User: The target is an inner membrane protein from Klebsiella aerogenes.

Target sequence: MPTTMEIRTLLSACAINSAEWMPLLNKVLGDEQREVRDSAIFLLQALQQKAQGWLTEDDLRLLLEGQRDIARIRANNQSIARQAQLQSTLLRLFDITLLALAGRL

Starting minibinder: MAKKKKKKKKELTKEELEELKELLKELKKQVKSSKGGPHELSVFFKQLKIYYRFFKRPVKSKESKKLIKKLTALENSLEKRLKKAEKKSQ

This is the structural model for those sequences.
Amino acid sequence: MPTTMEIRTLLSACAINSAEWMPLLNKVLGDEQREVRDSAIFLLQALQQKAQGWLTEDDLRLLLEGQRDIARIRANNQSIARQAQLQSTLLRLFDITLLALAGRL
Amino acid sequence: MAKKKKKKKKELTKEELEELKELLKELKKQVKSSKGGPHELSVFFKQLKIYYRFFKRPVKSKESKKLIKKLTALENSLEKRLKKAEKKSQ
């Protein structure tokens, strides 16, 4: 698990505004919902791979759009309000990330 | 001397191989925990295909070959689950 400083460096490299992004990440990582936490970890890994030059911008978009679709489906299928809120927080995290990528190029 | 844009990348470094192993591990977790229908499974299938691109280069190490076998096994498992999920939705 990367440190807060390592994450902020990564967000800066991807032109993502950390002020809104970091609170959403902390909320998702602090909960016991494994599927949500694992998706957030995947997001961090994908951003790191993009920054390292492993992924093209199109690769990153496909990965993030796929995870966003899953989060949307799971949020819509949850009957428990807290679990639906957590999936919606994850969805917001992916939305902000995808908007930042589109705005930079 | 001027062909700097040579796409020829050296074989996967130890660090790159470890990172790919971690990615496969995370993808396996998501696939195992998924109760989703064909849409979720197809998303995982697309993700797996992206990582296969790293192994289209010459693969010479035993560790890289083992990782490709694990990716192929995961792909086959996903395909089976996808066909099963599609039949249930009919």

Model: All structures and effects on binding discussed here are computed, with no experimental measurement behind them.

User: The first trial makes S33D in the binder's helix 1 and F54M in helix 2. What happens?

Model: S33 grazes target E35, while F54 rests on target W54 and L55. Predicted binding is much stronger, and both replacements enter the running best. M54 keeps those neighbors and adds target Q49, while D33 brushes target R34. Flexible methionine may fit this patch better than a rigid ring, though either replacement could be responsible.

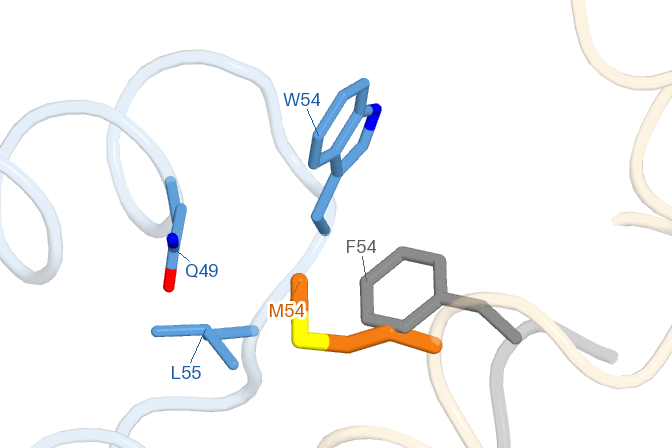
F54M beside target Q49, W54 and L55, with the old side chain gray, the new one orange and target residues blue. Throughout, dashed lines are the polar contacts of just the one model drawn; some don't hold up in repeat predictions, and the text doesn't count them.

User: What about adding E26M in helix 1 and S89N in helix 3?

Model: E26 sits near target D38, another negative charge, and S89 has no lasting target contact. The pair is predicted to improve binding and is carried forward. M26 lies against target D38, I41 and F42, while N89 stays off the interface. Trading charge repulsion for hydrophobic contact is the likely benefit.

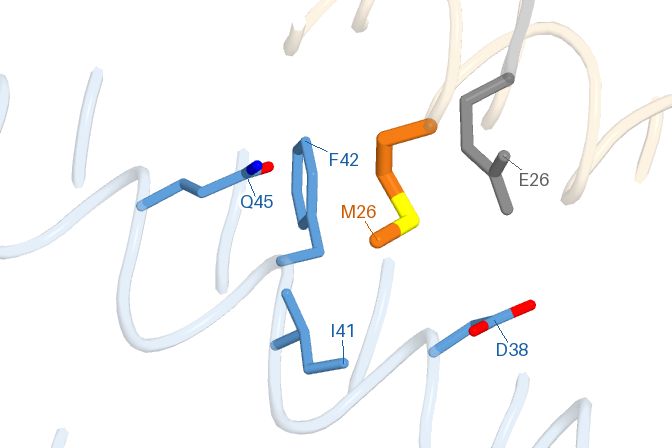
E26M with target D38, I41, F42 and Q45.

User: How do L23I and Q30W, both in helix 1, fare?

Model: L23 lightly touches target F42 and Q49, and Q30 skims target F42 and Q67. The calculation strongly disfavors this trial, so the running best stands. W30 settles on target F42 and I23 only grazes Q49, while binder M26 loses target D38 and I41. The bulky ring may crowd out the methionine.

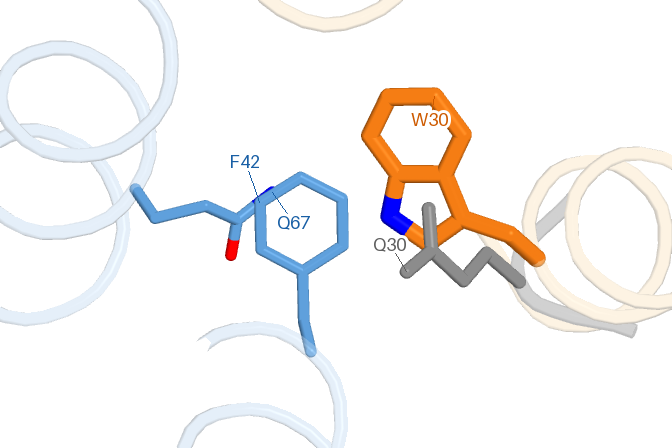
Q30W with target F42 and Q67, the old binder overlaid on the new pose.

User: And V43E with I50V in helix 2?

Model: V43 sits on target G66 and I70, and I50 on target D59, L62 and L63. Predicted affinity falls sharply, and neither is kept. The model finds no reliable bound arrangement. Plausibly, a charge is costly on a nonpolar surface, and the shorter valine covers the target's leucines less well.

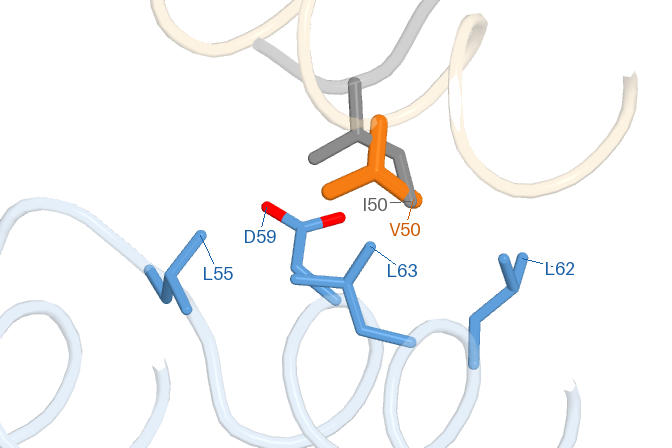
I50V with target L55, D59, L62 and L63.

User: What comes of L27I in helix 1 with P58A in a loop?

Model: L27 just reaches target F42, and P58 makes no steady target contact. These are predicted to impair binding severely and are dropped. Neither new residue holds on to the target, and binder M26 loses target D38. Such small contact changes hardly explain the result, though altered helix packing or loop shape might.

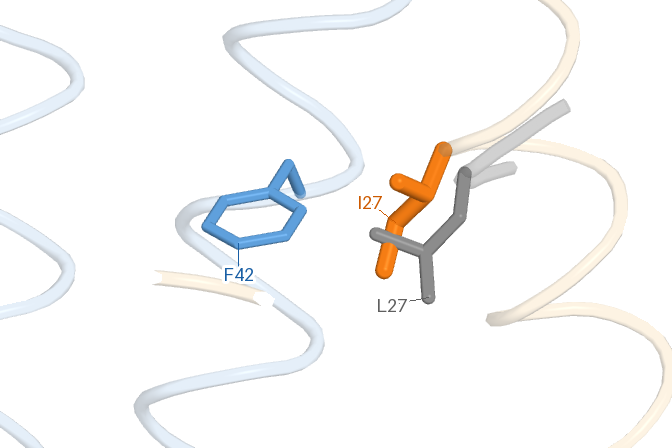
L27I with target F42.

User: Next are K29D in helix 1 and P38E in helix 2.

Model: K29 brushes target D38, while binder P38 is off the interface. Predicted binding is weaker, so the running best is unchanged. Neither new acid makes a lasting target contact. Reversing a positive charge beside target D38 probably removes a useful attraction.

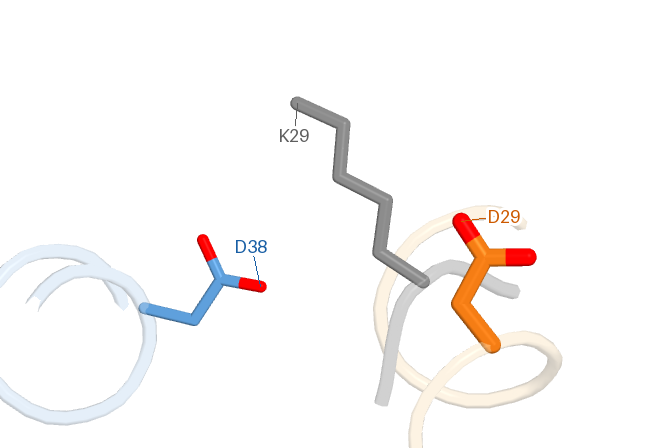
K29D with target D38.

User: What do V43I in helix 2 and K60I in a loop do?

Model: V43 contacts target G66 and I70, and K60 has no regular target partner. This pair is predicted to boost binding, and both join the running best. I43 keeps the same neighbors, I60 remains off the interface, and binder K29 gains a salt bridge to target D38. Glycine has no side chain, so isoleucine may fill spare room above it, though its share of the gain is not isolated.

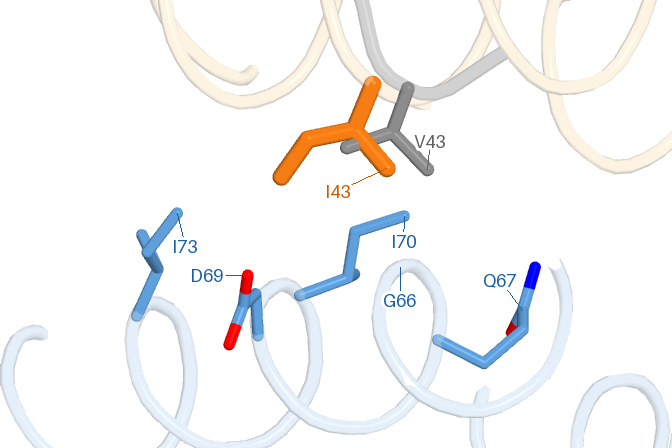
V43I with target G66, Q67, D69, I70 and I73.

User: How about K28A in helix 1 and F44Y in helix 2?

Model: K28 has no steady target contact, and F44 leans on target I70. Predicted affinity falls steeply, and both are discarded. A28 is also off the interface, while Y44 keeps target I70 and adds a hydrogen bond to target R74. However, binder E19 loses target Q52 and W54, and D33 loses its salt bridge to target R34. The new bond may come with a shift that loosens helix 1.

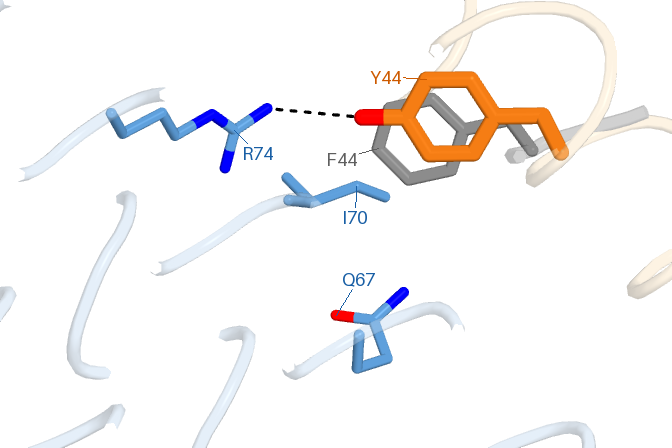
F44Y with target Q67, I70 and R74.

User: What follows from Q30G in helix 1 and Y51F in helix 2?

Model: Q30 hydrogen-bonds to target Q67. Y51 lies against target F42, Q49 and L63, and hydrogen-bonds to Q49. The trial is heavily disfavored by the calculation and set aside. F51 retains only target L63, and G30 makes a backbone hydrogen bond to target R74. Losing the tyrosine hydroxyl probably removes an anchor, and glycine may also destabilize the helix.

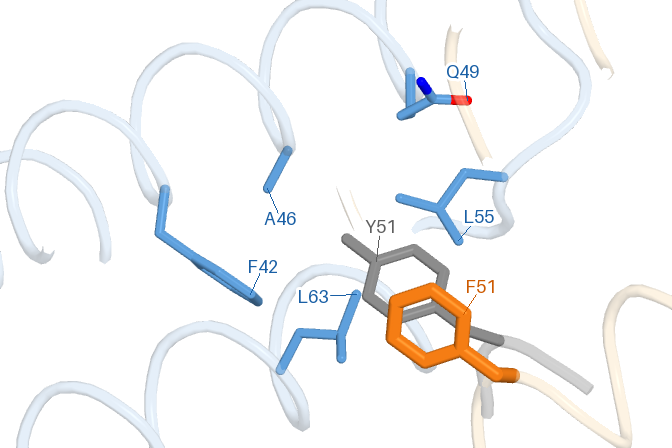
Y51F with target F42, A46, Q49, L55 and L63.

User: And K6N in a loop with L23Q in helix 1?

Model: K6 is off the interface, while L23 lightly meets target F42, Q45 and Q49. The replacements are predicted to diminish binding and are not retained. N6 makes no steady contact, Q23 rests on target Q45, and binder Y51 loses its hydrogen bond to target Q49. Since isoleucine also appears in a disfavored pair, leucine's particular shape may matter here.

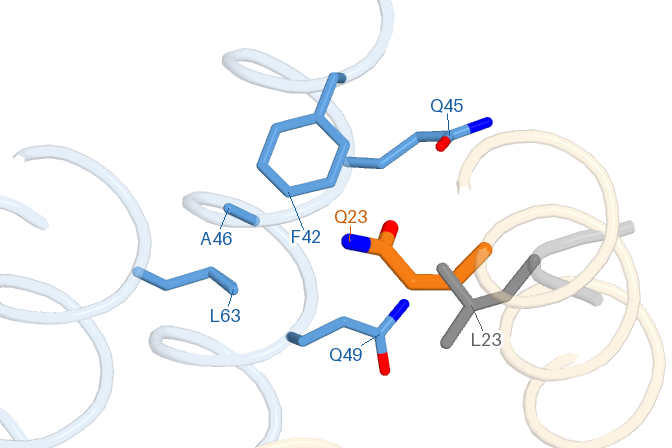
L23Q with target F42, Q45, A46, Q49 and L63.

User: What happens with E16N in helix 1 and M54E in helix 2?

Model: Both original residues contact target W54, and M54 also meets target Q49 and L55. Predicted binding is far weaker, leaving the running best in place. The binder adopts a different pose, with N16 grazing target I73 and N77. E54 lies on target I70 and R74 and forms a salt bridge to R74, but also nears the like-charged target E35. A charge probably suits the original hydrophobic patch poorly.

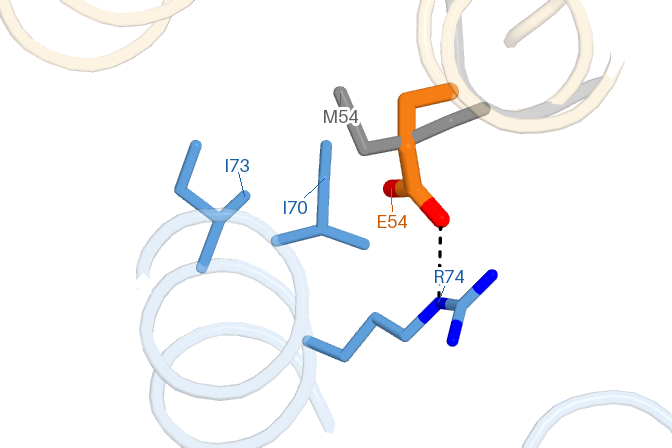
M54E with target I70, I73 and R74, the old binder overlaid on the new pose.

User: How do E16D and L20T in helix 1 compare?

Model: E16 and L20 both press against target W54. Predicted affinity drops a long way, and neither carries forward. D16 still reaches the tryptophan, but T20 only brushes target Q49, and binder E19 also loses target W54. Small, polar threonine likely covers the broad ring less well than leucine.

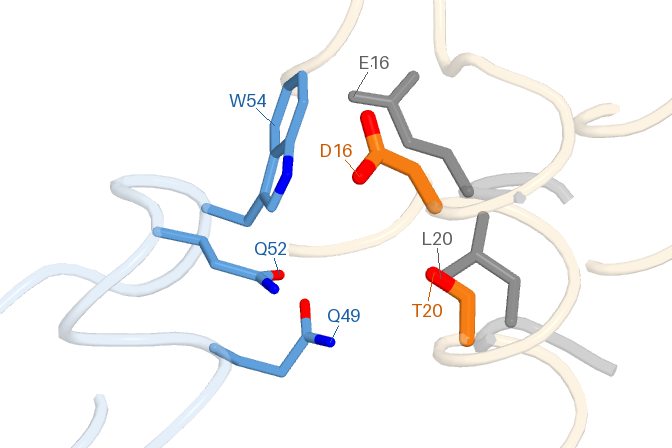
E16D and L20T with target Q49, Q52 and W54.

User: What about E22A in helix 1 and R57M in helix 2?

Model: E22 skims target Q45, and R57 lies against target W54. The calculation disfavors the pair by a wide margin, so it is dropped. Neither new residue keeps a target contact, and binder L20 also comes off target W54. Arginine can stack its charged end on an aromatic ring, an interaction that methionine may be unable to replace.

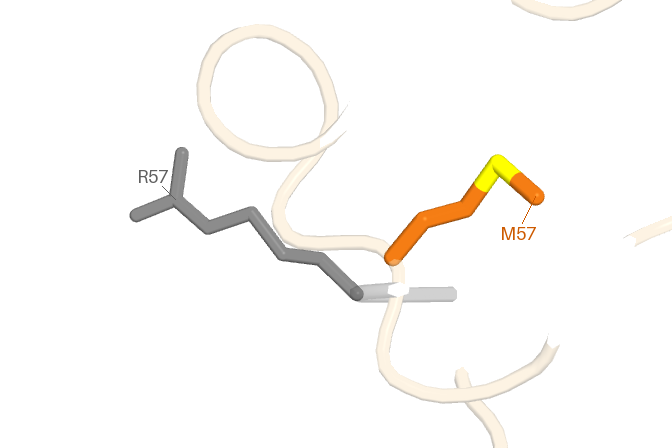
R57M with the old binder overlaid on the new pose and no target residue near enough to draw.

User: And L27M in helix 1 with R53Y in helix 2?

Model: L27 grazes target F42, and R53 forms a salt bridge with target D59. These are predicted to impair binding, and the running best stays. M27 keeps the light touch on target F42, but Y53 has no stable partner. The lost charge pair is the likeliest cost.

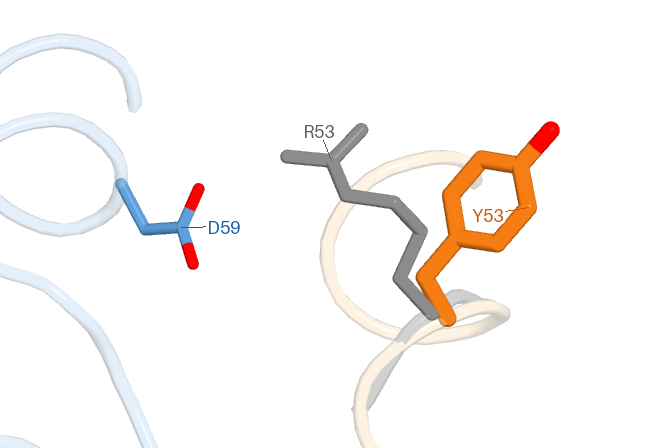
R53Y with target D59.

User: What is the effect of S34T in a loop and Q47M in helix 2?

Model: S34 barely reaches target R74. Q47 sits against target F42 and L63 and hydrogen-bonds to target Q67. Predicted binding weakens greatly, and both are left out. T34 behaves like the serine, while M47 contacts target L63, G66 and Q67 without that bond. Binder Y51 also loses target Q49. Glutamine's amide may help align the helix in a way that nonpolar contact cannot.

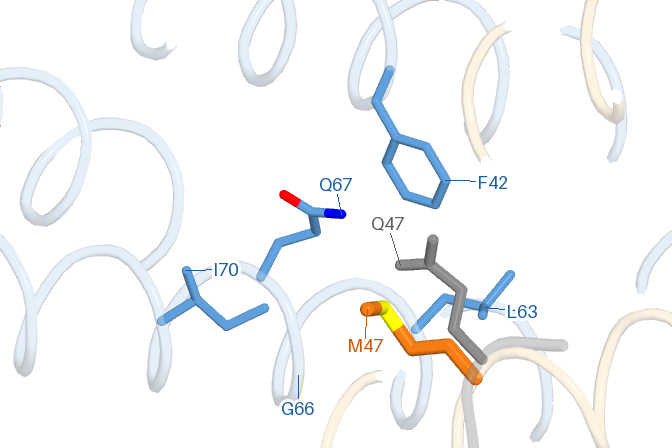
Q47M with target F42, L63, G66, Q67 and I70.

User: What do E19D and L27N in helix 1 do?

Model: E19 hydrogen-bonds to target Q52 and rests on target W54, while L27 brushes target F42. They are predicted to diminish binding drastically and are not adopted. No dependable pose emerges. Aspartate may be too short to reach glutamate's partners, and asparagine may disturb the packing of the helix.

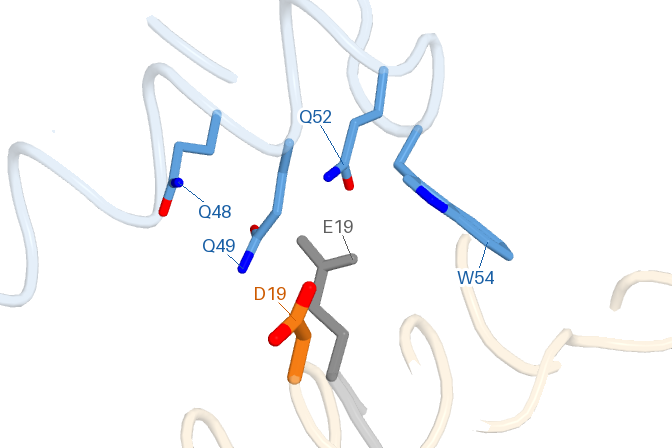
E19D with target Q48, Q49, Q52 and W54.

User: Which design is best overall?

Model: It combines E26M, S33D, V43I, F54M, K60I and S89N. Its predicted binding is much stronger than the starting design's, and its interface is modelled with confidence.

Final sequence: MAKKKKKKKKELTKEELEELKELLKMLKKQVKDSKGGPHELSIFFKQLKIYYRMFKRPVISKESKKLIKKLTALENSLEKRLKKAEKKNQ

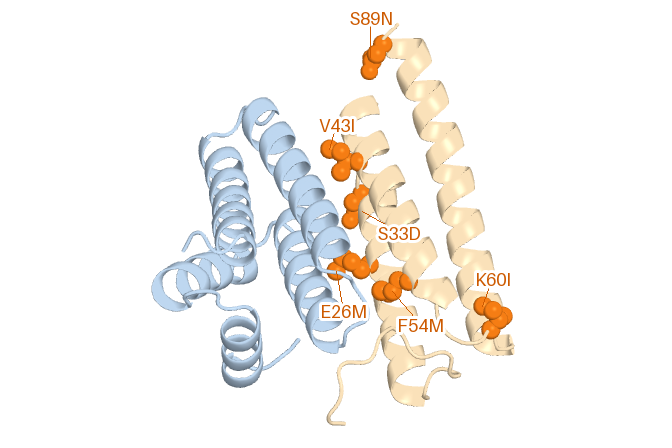
The whole final complex, with the target pale blue, the binder pale orange and side chains that differ from the start as orange spheres.

User: What does this target want from a binder?

Model: The predictions favor hydrophobic coverage by binder helices 1 and 2, with well-placed polar partners. Because the replacements come in pairs, each preference is an inference.

Target W54 favors being surrounded by binder E16, E19, L20, M54 and R57, whose side chains are long or nonpolar. Target I41 and F42 suit methionine at binder position 26. Along helix 2, nonpolar I43 and F44 cover target I70, and I50 covers target L62 and L63.

The favored hydrogen bonds join binder E19 to target Q52, binder Q30 and Q47 to target Q67, and binder Y51 to target Q49. Salt bridges pair binder K29, D33, E40 and R53 with target D38, R34, R74 and D59, respectively.

The calculations argue against acids at binder positions 26, 29, 43 and 54, shorter side chains around target W54, tryptophan or glycine at binder position 30, and removal of the polar groups of binder Q47, Y51 and R53. They also favor leaving binder L23, L27 and F44 as they are, since even conservative replacements there accompany large predicted losses in binding.